# Nanobody edits against a Rhizobium AsnC family regulator

The target was an AsnC family transcriptional regulator from Rhizobium, possibly a single domain of the full protein. The binding site spanned a helix and neighbouring strands, with a mix of aromatic and acidic side chains.

Target sequence: MKPIFVQLQCAPGRTYEVADAIYQTELVSELYSTSGEYDLLLKVYIKDEQDIGIFINDNIAKIPGIVRSLTTLTFQAF

Starting binder, a 120-residue nanobody numbered sequentially along its chain: DVQLVESGGGLVQPGGSLRLSCAASGDTSRIRNNGWYRQAPGKQRELVATIIIDGTTIYADSVKGRFTISRDNAKNTVYLQMNSLRPEDTAVYYCNALVLGPDGRFKRYWGQGTLVTVSS

Computed backbone of the complex, before any changes:
């Protein structure tokens, strides 16, 4: 299992609705409200062999109210 | 932390009505959403209704027109008015709060649930 970080930009007024839907997936470890271009930051653990694009598409991107997402991968460089 | 206590569940005939209450205590000023979820035996828990801090309401399609979520901020209490009840509405109903902590982290709090049984 390895962590990835996903930032979500939400439609105006829908951030808390999206946050609730994210928790309903039961896939998110941590969820934060953020400032700037994005509204939410998710920490998610995925299996090492998991296709990240498929994971995001199947579990996150279909949630109503998400305008765009940015996924940050992690590396075991340290 | 936030504590949630549901009440108002019970046995009701098809077509009947019930009003569920969810009293919140603790650090309630940081609640951003209140919701009702339900779980029937052998099924996954599903959203019934959500009320957002700005007053926006969201309903599952299966309950639209029959259920109404509302909030009394003075009492820190959220209600679910359930009308025209059907046997498929039988479930344990859980209230929920989505809280935005001072560190920017969201947390969800759940009540213990109240049973609603709809049968003749």
């Amino acid at each position: 299992m390895k962590p990835i970080f996903v930032q979500l930009q939400c439609a105006p007024g829908r951030t808390y609705e999206v946050a609730d839907a994210i928790y309903q997936t039961e896939l998110v470890s941590e969820l934060y409200s953020t400032s700037g271009e994005y509204d939410l930051l998710l920490k998610v653990y995925i299996k090492d062999e998991q296709d990240i694009g498929i994971f995001i598409n199947d579990n996150i991107a279909k949630i109503p109210g998400i305008v765009r997402s940015l996924t940050t991968l992690t590396f075991q460089a340290f | 932390d936030v504590q949630l206590v549901e009440s108002g569940g019970g046995l009701v005939q098809p077509g009947g009505s019930l009003r569920l209450s969810c009293a919140a205590s603790g650090d309630t000023s940081r609640i951003r959403n209140n919701g009702w979820y339900r779980q029937a035996p052998g099924k996954q828990r599903e959203l019934v209704a959500t009320i957002i801090i700005d007053g926006t309401t969201i309903y599952a399609d299966s309950v639209k027109g029959r259920f109404t979520i509302s909030r009394d901020n003075a009492k820190n209490t959220v209600y679910l008015q359930m009308n025209s009840l059907r046997p498929e509405d039988t479930a344990v109903y859980y209230c929920n709060a989505l809280v935005l902590g001072p560190d920017g982290r969201f947390k969800r709090y759940w009540g213990q649930g109240t049973l609603v049984t709809v049968s003749s």

The target's helix presented Tyr16, Glu17, Ala19, Asp20, Tyr23 and Gln24, and its strands presented Ser29 to Ser33 and Leu40. Each mutant was built on the best design so far and compared with it. All structures and outcomes here are unverified computational predictions.

## 1. Gly104Ile

Gly104Ile probably impaired binding severely. The binder's Gly104, in CDR3, had made a backbone-to-backbone hydrogen bond with target Ser33, and the mutant could not be placed reliably on the target. A branched side chain may have restricted the backbone shape this bond needed.

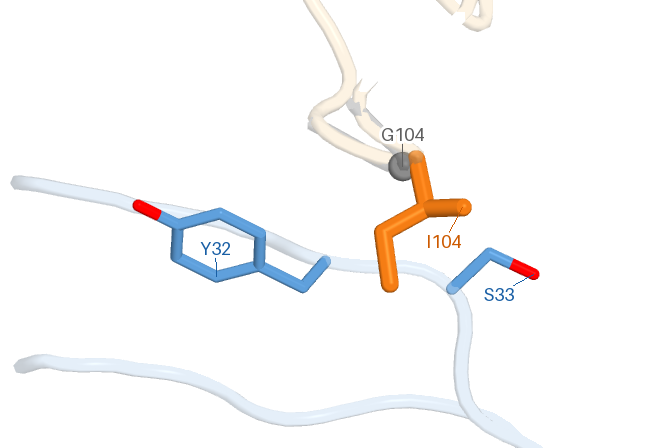
Gly104Ile near target Tyr32 and Ser33, with the old side chain gray, the new one orange and target residues blue. Dashes in these pictures mark polar contacts in a single prediction; the discussion ignores those that don't recur across predictions.

## 2. Gly104Leu

Gly104Leu was predicted to be detrimental to binding. Leucine kept the backbone bond to target Ser33 but added no contact. It may have strained the loop, though less than isoleucine, which branches closer to the backbone.

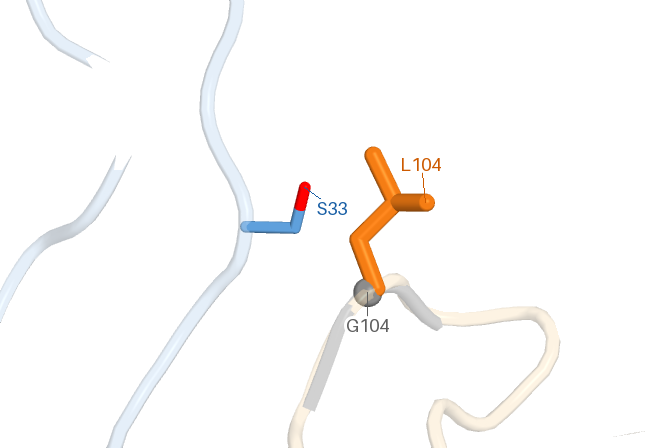
Gly104Leu beside target Ser33.

## 3. Ile52Val + Leu100Ala

Ile52Val + Leu100Ala likely made the nanobody a much looser binder. Ile52 in CDR2 had rested against target Tyr16 and Glu17, and Leu100 in CDR3 against target Ser33. No dependable complex emerged. Both edits removed hydrophobic bulk, and either could have been responsible.

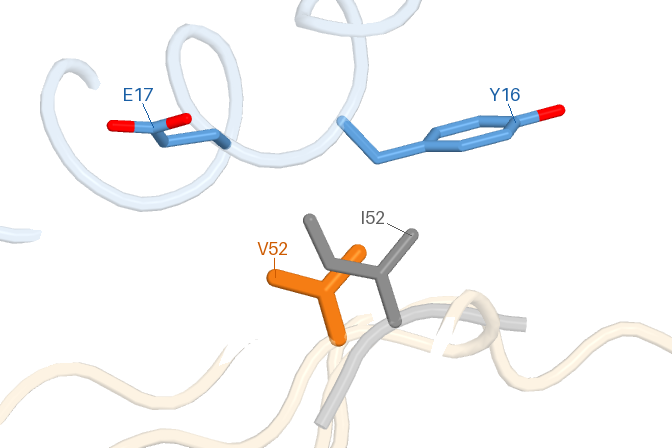
Ile52Val with target Tyr16 and Glu17.

## 4. Arg32Trp

With Arg32Trp, the binder was expected to hold the target far less firmly. Arg32 in CDR1 had lain against target Tyr16, and the mutant's position was uncertain. A rigid indole may not have fitted where flexible arginine did.

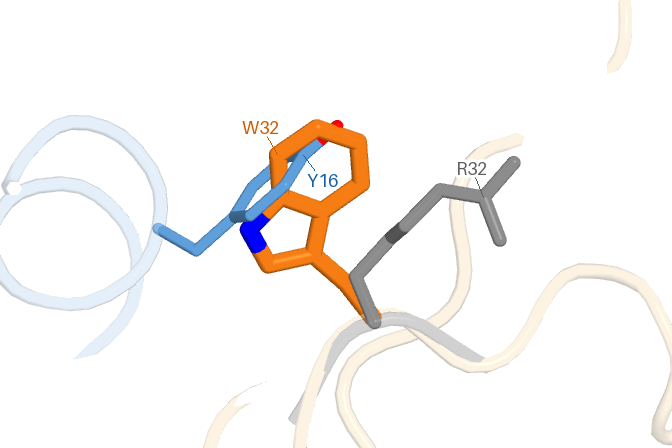
Arg32Trp, overlaid on the earlier design's pose, with target Tyr16.

## 5. Gly104Ser + Arg105His

Gly104Ser + Arg105His probably weakened binding. Ser104 retained the backbone bond to target Ser33. Arg105 in CDR3 had touched target Glu30 and Tyr32, whereas histidine reached only Tyr32. Losing a long, positive side chain beside the glutamate may have hurt, as may losing glycine.

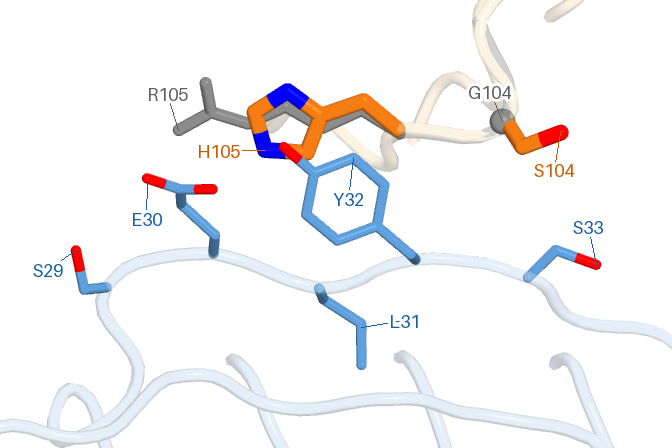
Gly104Ser + Arg105His along target Ser29 to Ser33.

## 6. Asn33Asp + Arg105Gly

For predicted binding, Asn33Asp + Arg105Gly was highly detrimental, and no credible pose was found. Asn33 in CDR1 had touched target Tyr16 and hydrogen-bonded to its backbone. Aspartate brought negative charge toward an acidic helix, while glycine removed the side chain that met target Glu30 and Tyr32. Either could explain the loss.

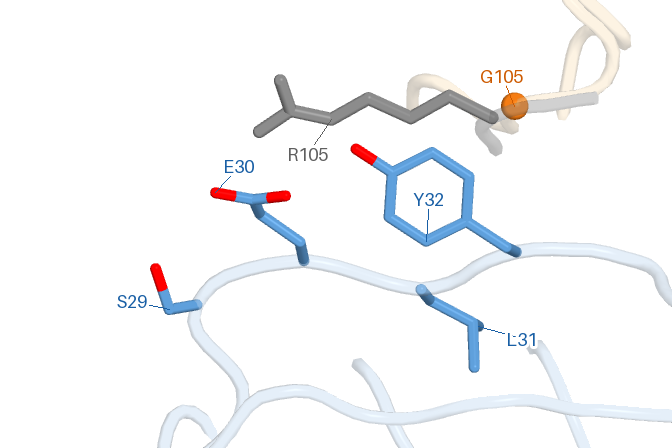
Arg105Gly, overlaid on the earlier design's pose, with target Ser29 to Tyr32.

## 7. Asn33Arg + Asp103Met

Asn33Arg + Asp103Met likely produced a far looser binder, and the model could not settle on a complex. Arginine may have been too large for asparagine's place against target Tyr16. Asp103 in CDR3 had made no lasting target contact, but could have supported the loop's shape.

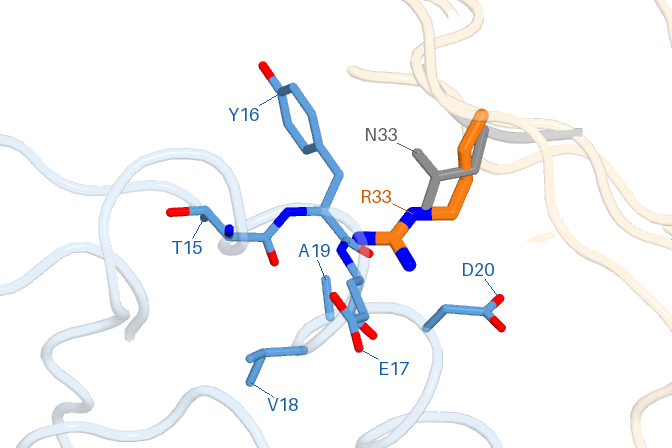
Asn33Arg, overlaid on the earlier design's pose, with target Thr15 to Asp20.

## 8. Gly104Gln + Phe106His

With Gly104Gln + Phe106His, the modelled binder held the target much less firmly and had no reliable placement. Phe106 in CDR3 had nestled among target Tyr16, Ala19, Tyr23, Leu31, Tyr32, Ser33 and Leu40, with backbone hydrogen bonds to Tyr23 and Leu31. Polar histidine presumably suited this largely hydrophobic pocket poorly, although replacing Gly104 was already costly alone.

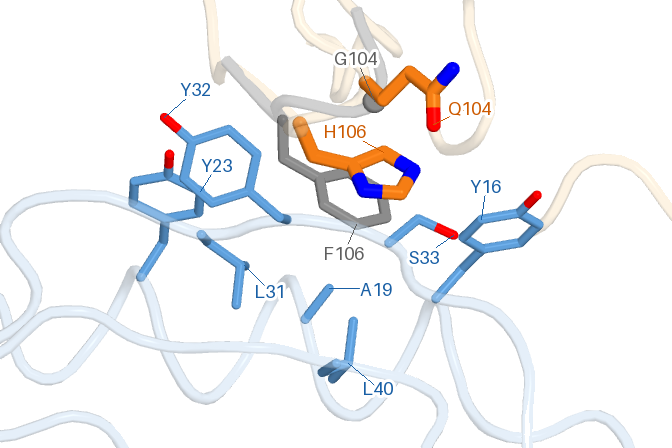
Gly104Gln + Phe106His, overlaid on the earlier design's pose, with target Tyr16, Ala19, Tyr23, Leu31 to Ser33 and Leu40.

## 9. Asp103Thr + Arg105Gly

Asp103Thr + Arg105Gly probably impaired binding greatly, again leaving the complex uncertain. The binder's Asp103 had no steady partner, so suspicion fell on stripping Arg105 away from target Glu30 and Tyr32. Neither edit was tested alone, however.

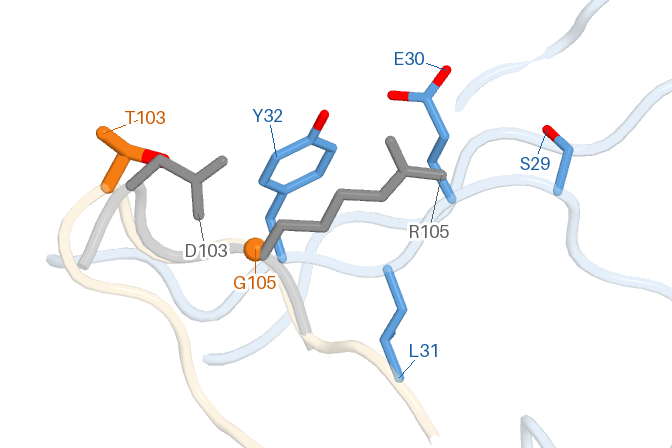
Asp103Thr + Arg105Gly with target Ser29 to Tyr32.

## 10. Arg105Ile

Arg105Ile was computed to be detrimental to binding. Like histidine, isoleucine kept the contact with target Tyr32 and lost the one with Glu30. This single edit suggested that arginine's reach or charge mattered.

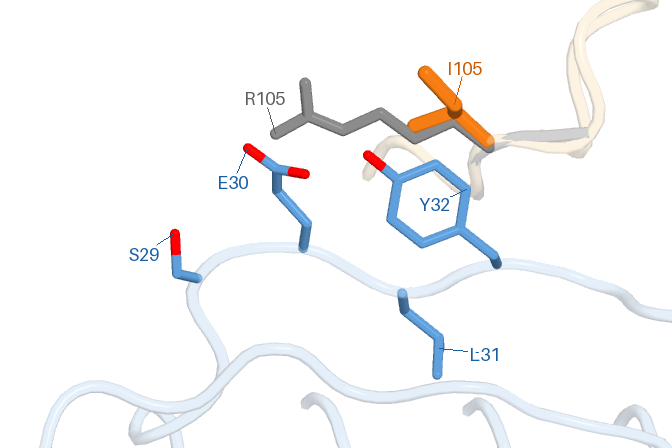
Arg105Ile with target Ser29 to Tyr32.

## 11. Asn33Val

Asn33Val likely made the nanobody a tighter binder, and it became the best design so far. Valine gave up the hydrogen bond to the backbone of target Tyr16 but sat against both Tyr16 and Asp20. The binder's Leu98 also gained contact with target Asp20, and its Leu100 with Tyr16. A compact nonpolar group apparently fitted the helix well enough to outweigh the lost bond.

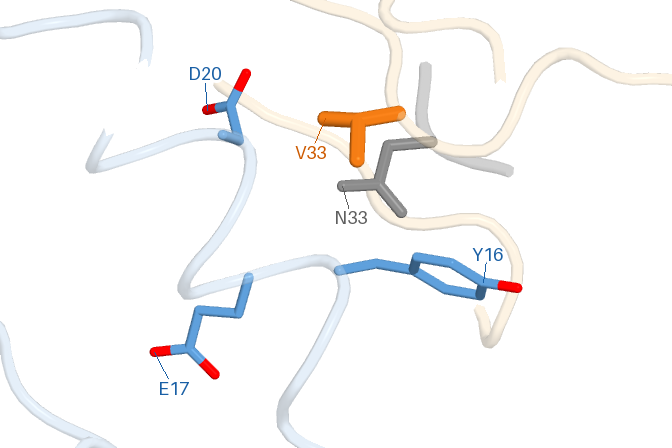
Asn33Val with target Tyr16, Glu17 and Asp20.

## 12. Lys107Arg + Arg108Val

With Lys107Arg + Arg108Val, the binder was predicted to hold the target more firmly, and both CDR3 edits were kept. Lys107 had only grazed target Tyr23, and Arg107 made no steady contact. Val108 leaned on Tyr23, as arginine had. Elsewhere, the binder's Tyr37 lost touch with target Gln24, and its Leu100 with Tyr16. These contacts did not explain the gain.

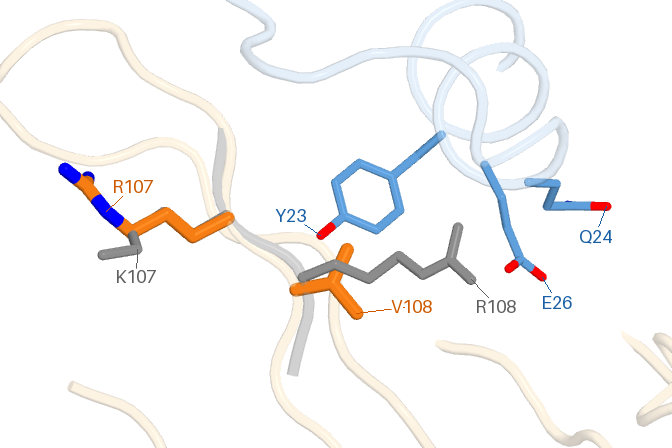
Lys107Arg + Arg108Val with target Tyr23, Gln24 and Glu26.

## 13. Leu100Ile

Leu100Ile probably impaired binding. Leucine had rested on target Ser33, which isoleucine only brushed. Since the two are the same size, side-chain shape seemed to matter here.

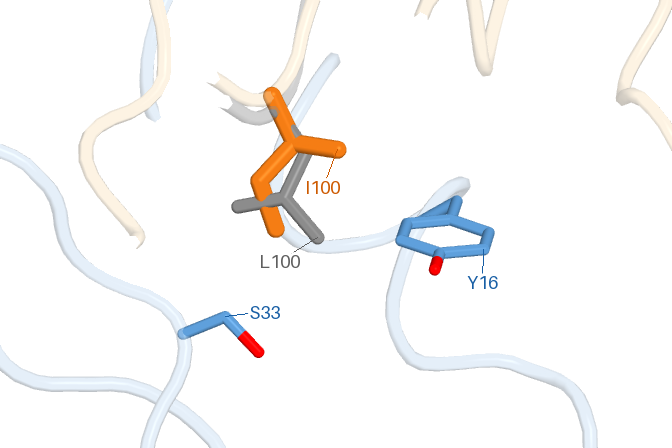
Leu100Ile with target Tyr16 and Ser33.

## 14. Phe106Leu

Phe106Leu was predicted to be strongly detrimental to binding. Leucine kept the backbone bond and contact with target Leu31, but lost Tyr16, Ala19, Tyr32, Ser33 and Leu40. The binder's Ile52, Ile53 and Leu98 also lost contacts with the target helix. Hydrophobicity alone seemed insufficient: the pocket appeared to need the larger, flat ring.

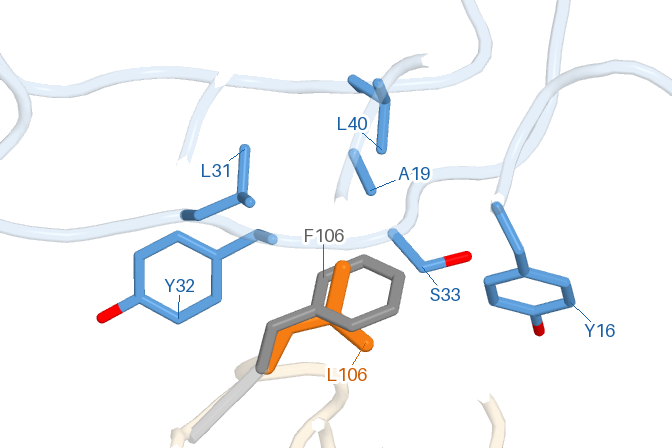
Phe106Leu among target Tyr16, Ala19, Leu31 to Ser33 and Leu40.

## 15. Thr50Lys + Val108Gly

Thr50Lys + Val108Gly likely gave a tighter binder, and both edits were carried forward. Thr50 in CDR2 had scarcely reached target Asp20 and Gln24, whereas the longer, positive lysine formed a salt bridge with Asp20. Gly108 exchanged side-chain contact with target Tyr23 for a backbone hydrogen bond to it.

The binder's Tyr37 regained target Gln24, its Asn96 hydrogen-bonded to Gln24, and its Arg105 bonded to the backbone of target Ser29. Either edit, or both, could have driven the gain.

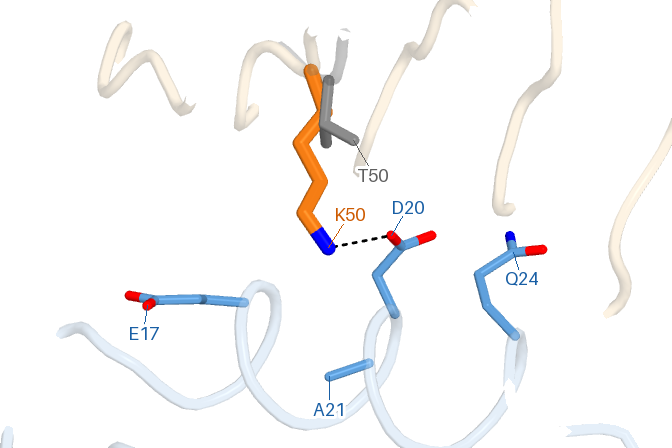
Thr50Lys with target Glu17, Asp20, Ala21 and Gln24.

## 16. Val33Asn + Lys50Thr

With Val33Asn + Lys50Thr, which restored two starting residues, the binder was expected to hold the target far less firmly. Asn33 recovered its bond to the backbone of target Tyr16 but lacked valine's close fit against Tyr16 and Asp20. Thr50 offered target Asp20 a hydrogen bond in place of the salt bridge, and the binder's Asn96 lost its bond to target Gln24. New contacts from the binder's Leu47 and Ile52 apparently did not compensate.

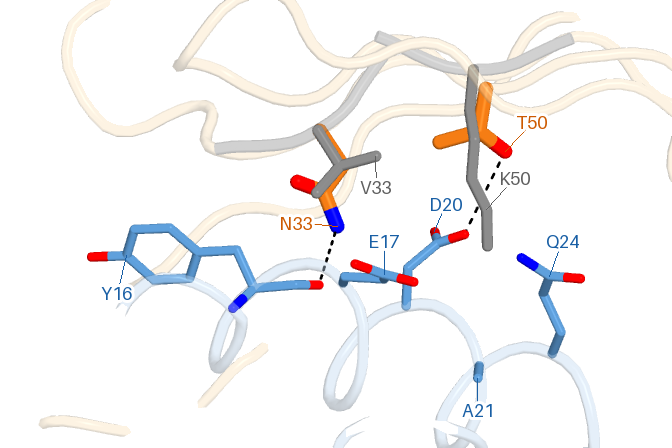
Val33Asn + Lys50Thr with target Tyr16, Glu17, Asp20, Ala21 and Gln24.

## 17. Gly108Ile

Gly108Ile probably weakened binding. Isoleucine lay against target Tyr23 in place of glycine's backbone bond, and the binder's Asn96 lost its bond to target Gln24. The binder's Phe106 gained contact and a hydrogen bond with Tyr23, and its Tyr37 bonded to Gln24. Bulk at position 108 may have shifted these partners into a less favorable arrangement.

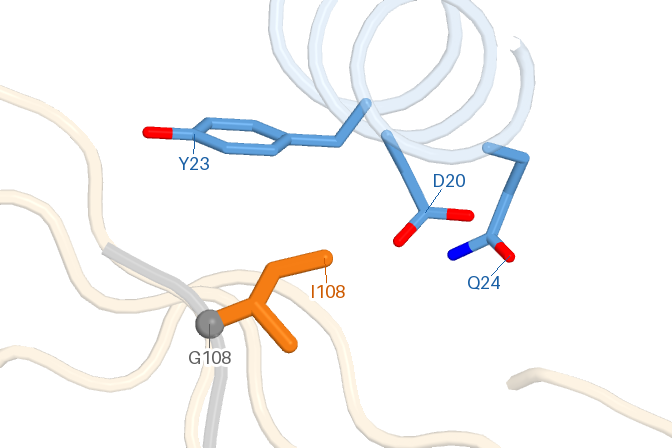
Gly108Ile with target Asp20, Tyr23 and Gln24.

## 18. Asn96Asp

For predicted binding, Asn96Asp was roughly neutral, and it was not kept. Aspartate preserved this CDR3 position's hydrogen bond to target Gln24 but placed a negative charge near target Asp20. The binder's Lys50 may have softened the repulsion.

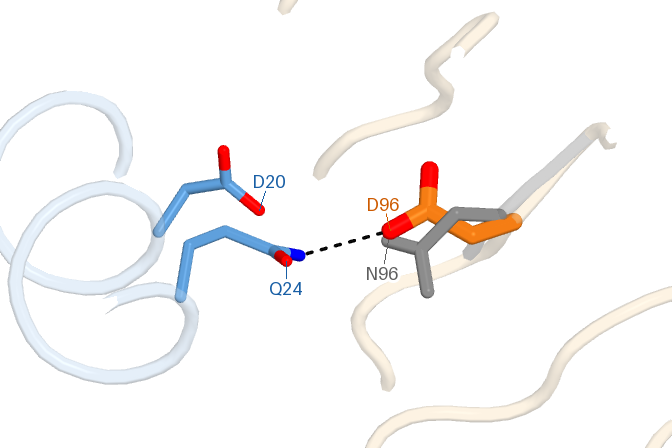
Asn96Asp with target Asp20 and Gln24.

## The final design and what the target favors

The best design overall was mutant 15, which differed from the start by Asn33Val + Thr50Lys + Lys107Arg + Arg108Gly. It was predicted to bind far better than the starting nanobody, with a confidently modelled interface.

Final sequence: DVQLVESGGGLVQPGGSLRLSCAASGDTSRIRVNGWYRQAPGKQRELVAKIIIDGTTIYADSVKGRFTISRDNAKNTVYLQMNSLRPEDTAVYYCNALVLGPDGRFRGYWGQGTLVTVSS

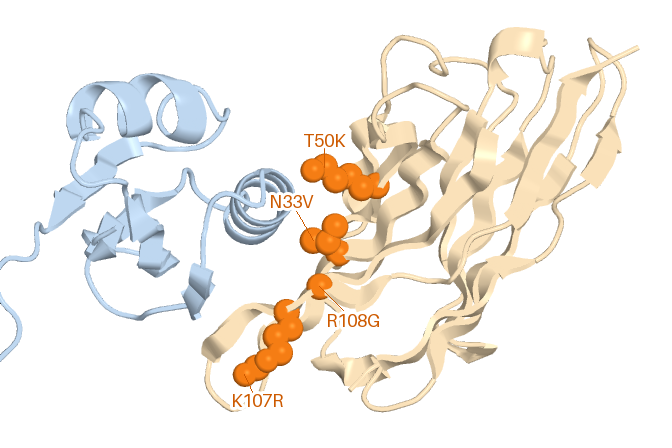
The final complex, with the target pale blue, the binder pale orange and side chains that differ from the start as orange spheres.

Along the target's strands, the predictions favored a CDR3 with Phe106 filling the pocket beside the helix and bonding to the backbone of target Leu31. They also favored glycine at 104, paired with target Ser33, a long, positive Arg105 across target Glu30 and Tyr32, and leucine over isoleucine at 100.

Along the helix, they favored a small hydrophobic residue at binder position 33 and arginine at 32, both against target Tyr16. The best combination also had Lys50 opposite target Asp20 and Gly108 beside target Tyr23. Either asparagine or aspartate at 96 could bond to target Gln24. The binder's Leu98 on the helix and its Arg45 salt bridge to target Glu26 completed much of the remaining interface, but were never varied.

The predictions argued against any tested side chain at binder position 104, a smaller one at 105 or 106, tryptophan at 32 and isoleucine at 108. Charged residues at 33 and trimming Ile52 and Leu100 also looked unfavorable, though those edits were tested only in pairs.